The target was small ribosomal subunit protein bS18.

Target sequence: MPRKPERKPGKKPNPLDQAGITHIDYKDTDLLRRFISDRGKIRSRRVTRVTVQQQRRLAKAIKNAREMALLPYSSR

Starting minibinder sequence: SGAIHRRVRRMAAPISREITRLMKAGEIDAADRLLQRAKREVRAVVRGAGWRLEEFKVAKRGDRYVFWAVLRPA

Backbone model:
Amino acid sequence: MPRKPERKPGKKPNPLDQAGITHIDYKDTDLLRRFISDRGKIRSRRVTRVTVQQQRRLAKAIKNAREMALLPYSSR
Amino acid sequence: SGAIHRRVRRMAAPISREITRLMKAGEIDAADRLLQRAKREVRAVVRGAGWRLEEFKVAKRGDRYVFWAVLRPA
């Protein structure tokens, strides 16, 4: 390792902040799918790199999209 | 008993029709608001009868959205 500590590149890249997304729309299923595993669970924050509040909003939007039949509960 | 299940079915039929109409019209937010209101109304009705709303399900069947509820004794 270089003597200079290997810090995270700038800030943790928060994909919602980078895209300027302040409102998580349950109708935007392309967005929501980026945060869902193959089994249909929201990926952990270690993977999503979003804030706790954003994670909660994602989970709520995903649940809402499923209730409206906009997202399947399972891909298989 | 069958009485509460029949009452919920009678509530669900017009809800399903209106959600279908709104979704076909592209009024997704209005359909969602109707769905959330419907969940609250069904929950209140079944609680008053000594039941609880275990699950709330919506499925797309062709062009139609079908709403139904899973009930359990309280």

All structures and effects on binding described here are a prediction model's estimates, plausible perhaps, but never measured.

The first round tested K39→L in the binder's second helix, where the lysine formed a salt bridge with target E67. The substitution was predicted to be deleterious, and the starting design remained the current lead. The variant could not be placed reliably on the target. Leucine has no charge to offer a glutamate, so loss of the ion pair was the likely cause.

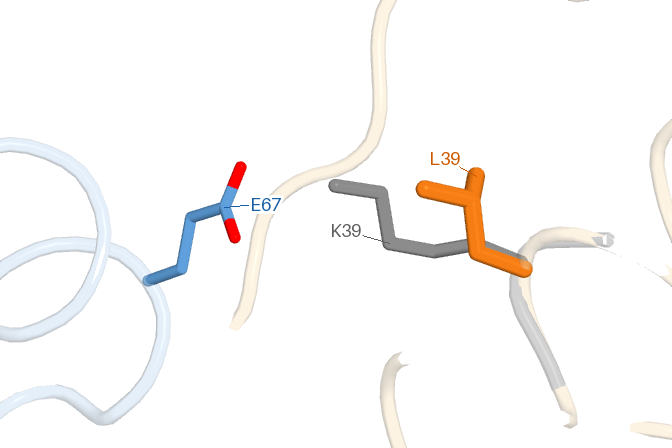
K39→L overlaid on the earlier design's pose, with the old side chain in gray, the new one in orange and target E67 in blue. The close-ups each come from a single predicted structure, whose polar contacts are dashed; the text follows the consensus of the predictions, so the two can differ.

In round 2, K39→G removed the same side chain that paired with target E67. This variant was also a poorer predicted binder, with no dependable binding geometry. Glycine can destabilize a helix, but helix-friendly leucine had fared similarly, which pointed to the missing positive charge as the shared problem.

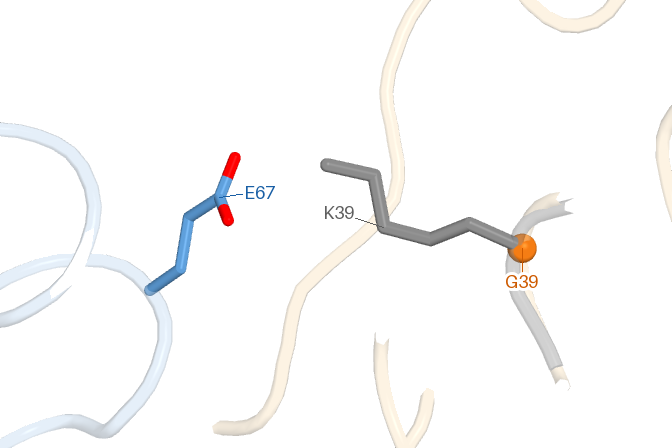
K39→G superimposed on the earlier design's pose, beside target E67.

Round 3 introduced K60→R in the binder's first strand, where the lysine only grazed target A69. The change was predicted to be neutral and was not kept. Arginine made the same marginal contact, suggesting that the choice between these two long, basic side chains mattered little at the edge of the interface.

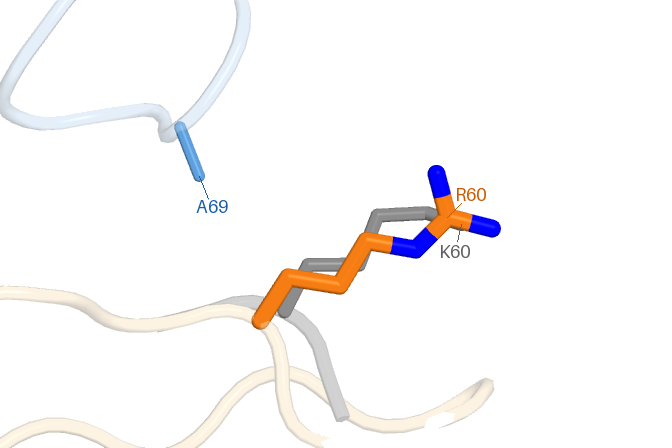
K60→R, shown with target A69.

In round 4, D32→L replaced an aspartate in the binder's second helix that lay against target Y26 and M68. The calculation favored this variant, and it became the current lead. L32 kept those contacts and also reached target N64, while binder K39 now sat near the like-charged target K63. An aromatic ring and a methionine make poor surroundings for a carboxylate, which is costly to remove from water. Leucine probably suited this nonpolar patch well enough to outweigh any repulsion between the lysines.

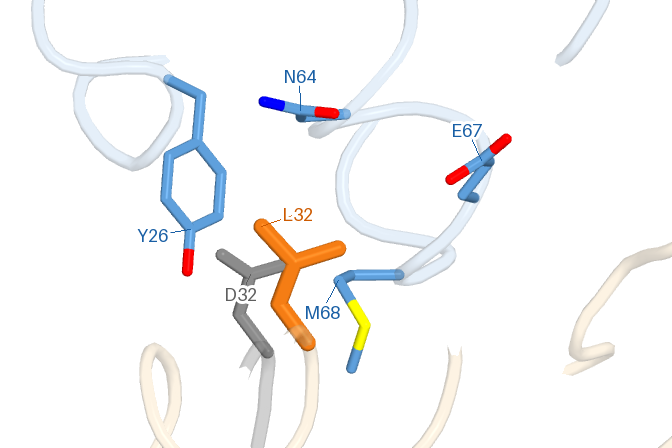
D32→L among target Y26, N64, E67 and M68.

Round 5 made D29→Q on the new lead. This aspartate, early in the binder's second helix, hydrogen-bonded to target Y26 and formed a salt bridge with target K27. The variant was predicted to bind far worse, and its position on the target was uncertain. Glutamine can still form hydrogen bonds, but it is longer and uncharged, so it probably gave up both the ion pair and the spacing that suited the tyrosine.

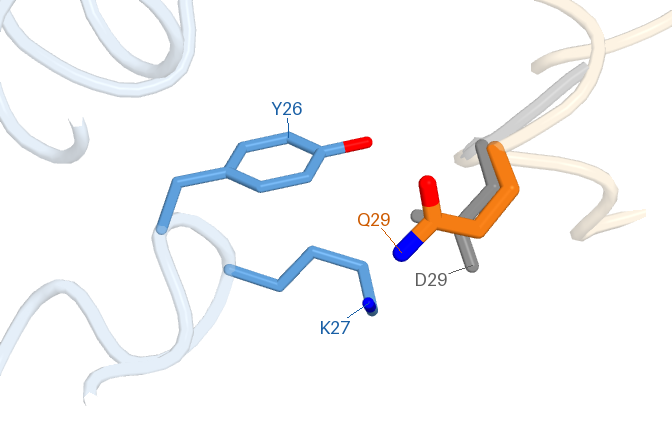
D29→Q laid over the earlier design's pose, with target Y26 and K27.

The same aspartate, partner to target Y26 and K27, underwent D29→I in round 6. The result was far inferior to the current lead by the score, and no trustworthy complex emerged. An isoleucine side chain can form neither a hydrogen bond nor a salt bridge. Exchanging aspartate for a hydrophobic residue had helped one helical turn away, but here the carboxylate had polar partners that apparently made it worth keeping.

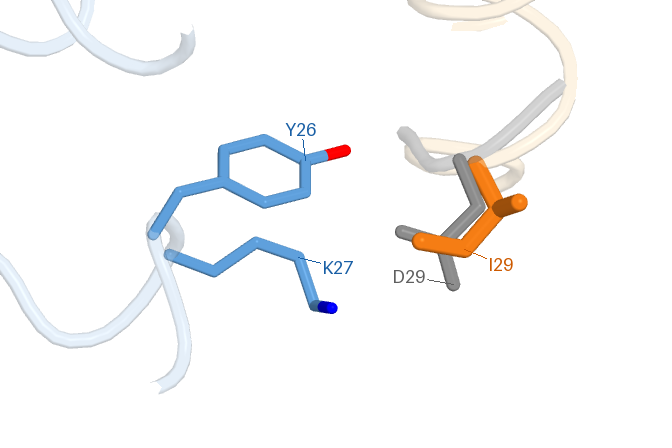
D29→I overlaid on the earlier design's pose, next to target Y26 and K27.

Round 7 tested I28→Q at the neighboring binder position, whose side chain rested on target Y26 and K27 and whose backbone hydrogen-bonded to Y26. The calculation disfavored the substitution and left the binding mode unresolved. Since glutamine could in principle make the same backbone bond, the penalty more likely came from losing isoleucine's nonpolar surface against the tyrosine ring and the lysine's hydrocarbon stem.

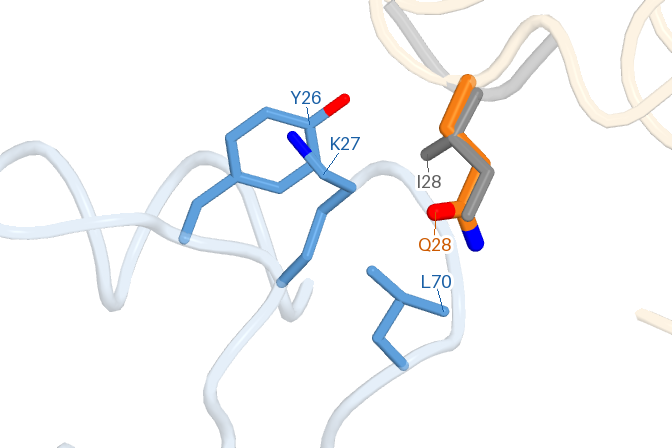
I28→Q, shown with target Y26, K27 and L70.

In round 8, K57→H changed a residue of the binder's first strand that leaned on target Y73. This variant was a far better predicted binder and became the current lead, now carrying both L32 and H57. The histidine touched target E67 as well as Y73. Along the same strand, binder E55 gained contact with target Y73, and binder V58 with target M68. A compact ring may have fitted beside the tyrosine better than a flexible lysine did, letting the strand as a whole settle against the target.

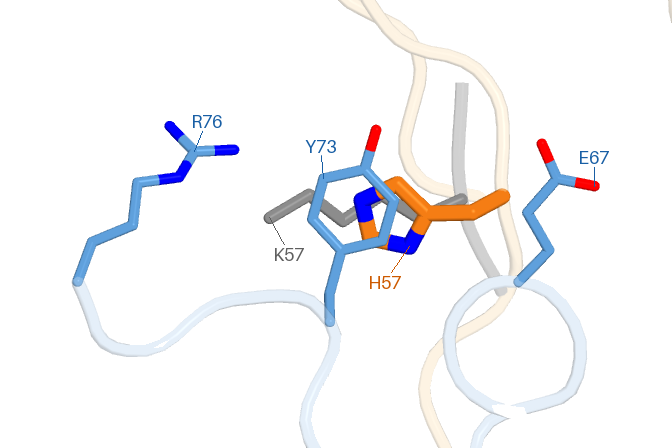
K57→H with target E67, Y73 and R76.

Round 9 examined L32→I, at the binder leucine nestled against target Y26, N64 and M68. The substitution was predicted to be strongly deleterious, and the model could not settle on a bound arrangement. The two residues are isomers of similar hydrophobicity, so shape was the probable cause. Isoleucine branches right next to the backbone, which is less comfortable in a helix and puts its bulk in a different place.

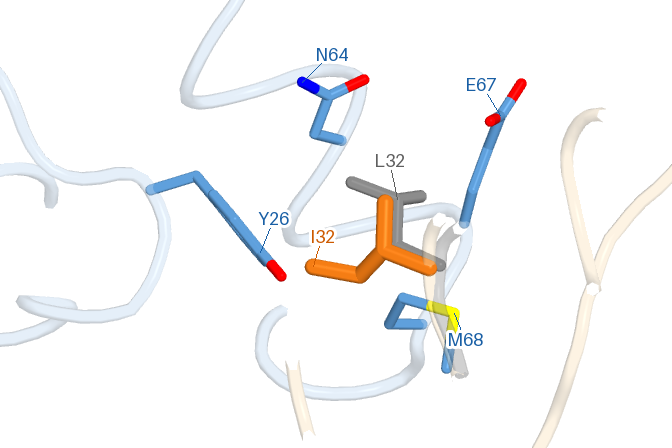
L32→I superimposed on the earlier design's pose, among target Y26, N64, E67 and M68.

In round 10, V58→F altered a first-strand residue of the binder that shared a main-chain hydrogen bond with target E67 and touched target M68. The variant was predicted to bind much worse. F58 contacted both target residues, but the main-chain bond was gone. Binder L35 also lost contact with target M68, and binder K39 lost its salt bridge to E67 along with its proximity to K63. The larger ring seemed to wedge the binder away from the target helix, disturbing interactions well beyond its own position.

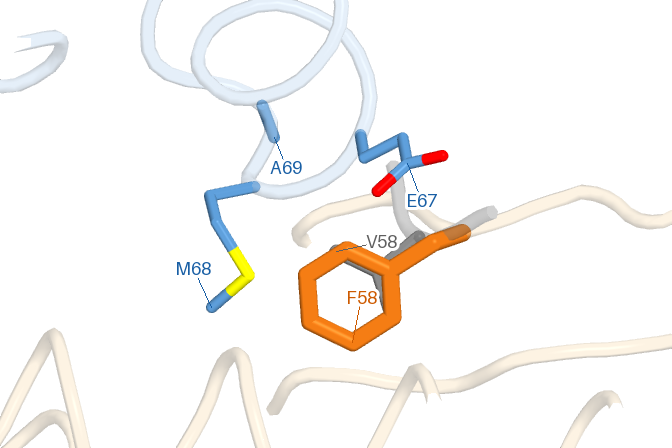
V58→F beside target E67, M68 and A69.

Round 11 tested D29→S. In the current lead, this binder aspartate hydrogen-bonded to target Y26 through both backbone and side chain, and still paired with target K27. The calculation strongly disfavored serine and gave no reliable placement for the variant. A hydroxyl group keeps some capacity for hydrogen bonding, but this short, neutral side chain presumably could not stand in for a carboxylate beside the lysine.

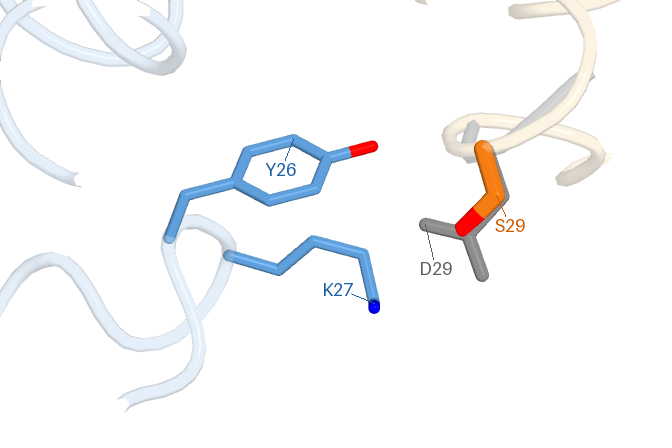
D29→S, shown with target Y26 and K27.

Round 12 applied K60→R to a lead that now contained L32 and H57, and in which binder K60 still only brushed target A69. By the score, the variant was about level with the current lead, so lysine was retained. Arginine again made only glancing contact, consistent with a peripheral role for this side chain in both backgrounds.

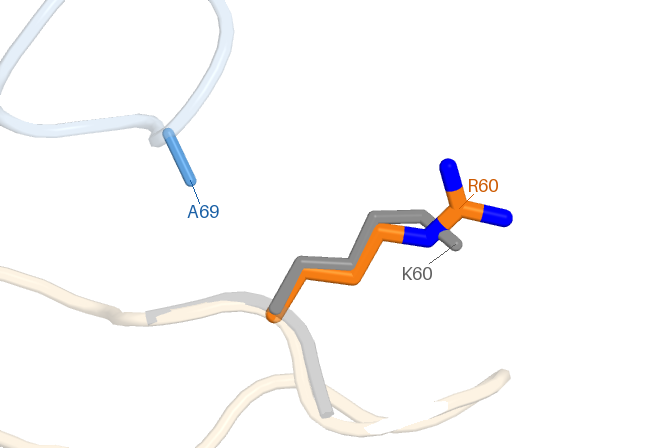
K60→R in the later background, near target A69.

In round 13, D29→E lengthened by one methylene group the binder side chain that engaged target Y26 and K27. The variant was a much poorer predicted binder, and its contacts could not be assigned with confidence. Because glutamate preserves the negative charge, charge alone was evidently insufficient. Taken with the glutamine, isoleucine and serine variants, this suggested that the site needed a carboxylate held at aspartate's particular distance from the backbone.

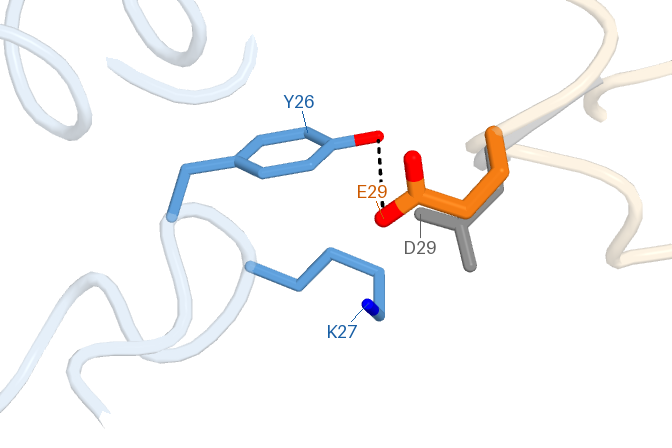
D29→E next to target Y26 and K27.

Round 14 introduced L32→M where the binder's leucine met target Y26, N64 and M68. Methionine was inferior by the score. It touched the same target residues, and binder Q36 gained a hydrogen bond to target E67, but binder D29 lost its backbone bond to target Y26 and binder E55 lost contact with target Y73. The longer, more flexible side chain may have covered the patch at the cost of shifting the binder, loosening contacts in both helix and strand.

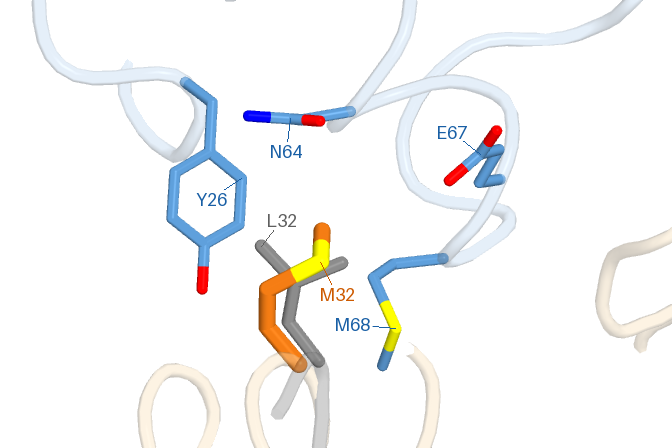
L32→M among target Y26, N64, E67 and M68.

In round 15, M23→L replaced a methionine in the binder's first helix that lay against target M68. The change was predicted to be highly deleterious, and no well-defined complex was obtained. Leucine is also hydrophobic, but it is shorter and branched. Reaching the target from this helix may have required the length and flexibility of an unbranched chain.

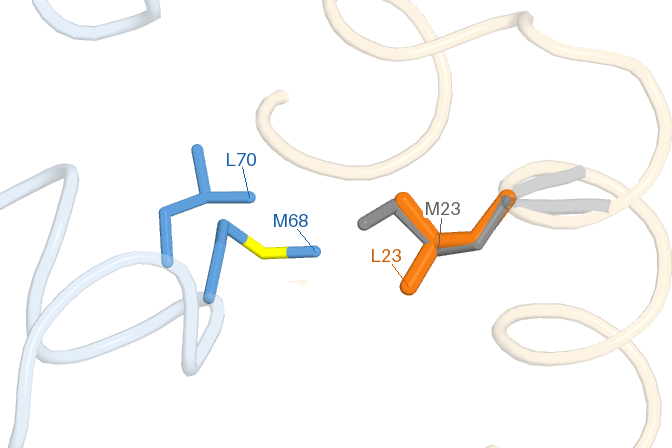
M23→L laid over the earlier design's pose, with target M68 and L70.

Round 16 tested A59→G in the binder's first strand, where alanine made only faint contact with target A69. The variant was predicted to bind far worse. Glycine had no persistent contact with the target, but so small a loss did not explain so large an effect. One possibility was that the added backbone freedom destabilized the strand that presents H57 and V58.

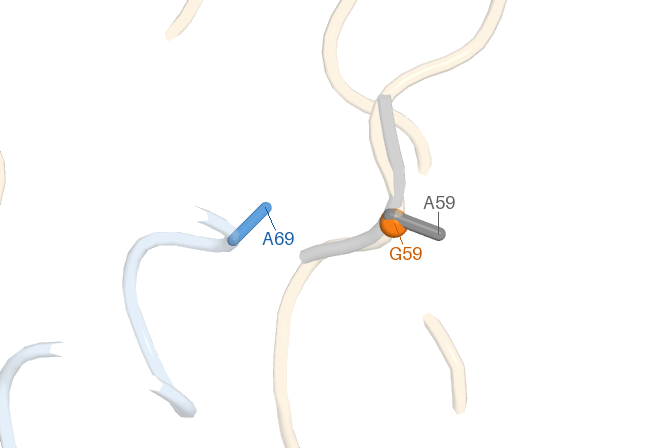
A59→G, shown with target A69.

In round 17, M23→R placed a charged residue where the binder's methionine had touched target M68. The calculation disfavored it, though less severely than leucine at this position. R23 kept the contact with M68 and added a hydrogen bond to that residue's backbone. Its long, unbranched stem probably mimicked methionine in part, while the new bond may not have repaid the cost of bringing a charge against a nonpolar surface.

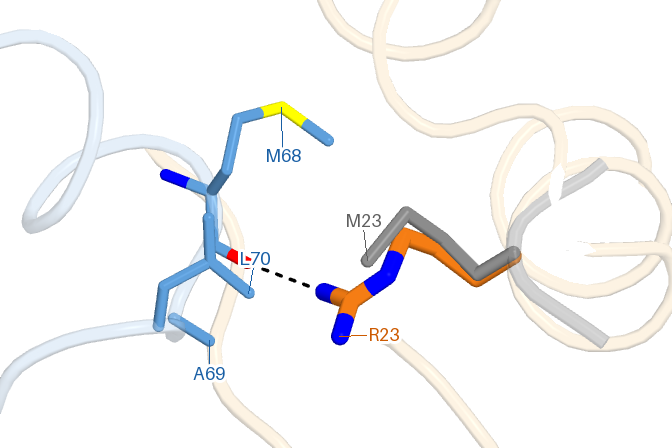
M23→R beside target M68, A69 and L70.

Round 18 made L32→W at the binder position bordered by target Y26, N64 and M68. This variant was far inferior by the score and could not be positioned with any certainty. The indole ring was probably too large for the available space. Together with the results for aspartate, isoleucine and methionine, this implied a preference for a nonpolar residue of leucine's size and shape.

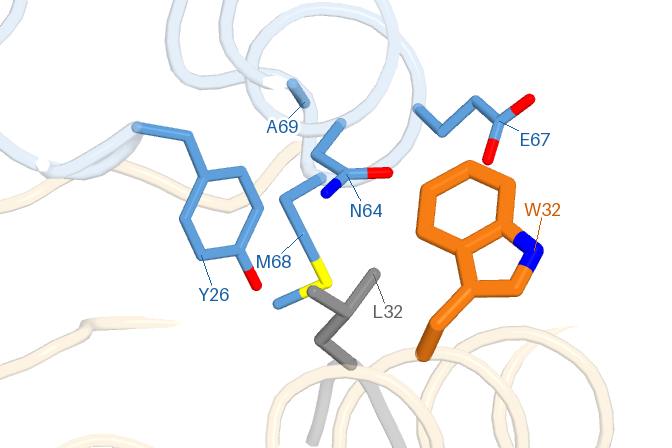
L32→W with target Y26, N64, E67, M68 and A69.

In round 19, F67→V changed a residue in the binder's second strand that had no lasting contact with the target. The substitution was predicted to be beneficial, and the variant became the current lead. Valine made no steady contact either, so the interface offered no direct explanation. Its preference for strand conformations, or its smaller size, may have helped the binder's own fold support the neighboring strand.

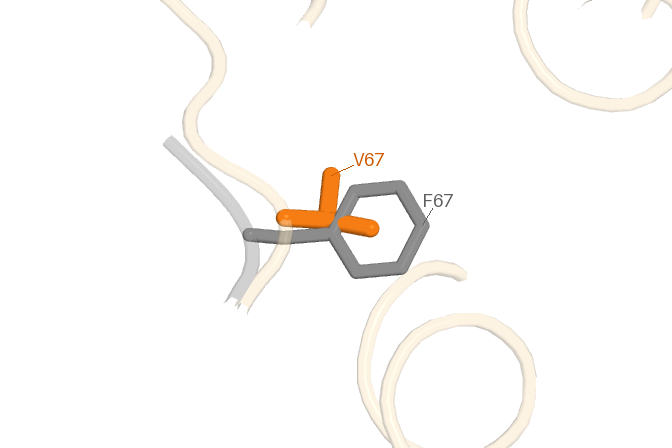
F67→V in the binder, with no target residue close enough to be drawn.

The best design overall combined D32→L, K57→H and F67→V. It was a far better predicted binder than the starting design, and its interface was modelled with confidence.

Final sequence: SGAIHRRVRRMAAPISREITRLMKAGEIDAALRLLQRAKREVRAVVRGAGWRLEEFHVAKRGDRYVVWAVLRPA

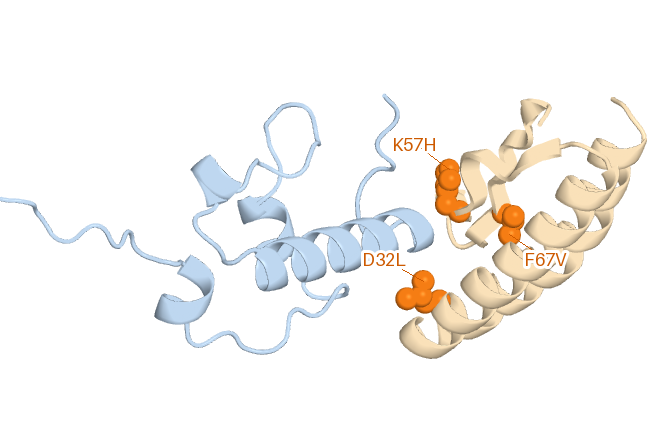
The whole final complex, with the target in pale blue, the binder in pale orange and the side chains that differ from the start as orange spheres.

Overall, the predictions favored a binder that covered target Y26 and M68 with closely fitted nonpolar side chains. These were leucine at binder position 32, isoleucine at 28, a slender methionine at 23 and a small valine at 58, whose backbone also bonded to that of target E67. Around this patch they favored complementary charges, with aspartate specifically at 29 for target Y26 and K27, and lysine at 39 for target E67. In the strands, histidine was preferred to lysine at 57 against target E67 and Y73, alanine to glycine at 59, and valine to phenylalanine at 67, away from the interface. Position 60 accepted lysine and arginine about equally. Binder L35, Q36, E55 and Y65 also contacted the target but were never varied, so their preferences remained unknown.

The predictions argued against removing either salt bridge, adding large aromatic residues at binder positions 32 or 58, placing polar or charged groups at 23, 28 or 32, and introducing glycine at 39 or 59. Even the conservative substitutions D29→E, L32→I and M23→L were strongly disfavored, suggesting that this target site selects for side-chain length and branching as well as chemical class.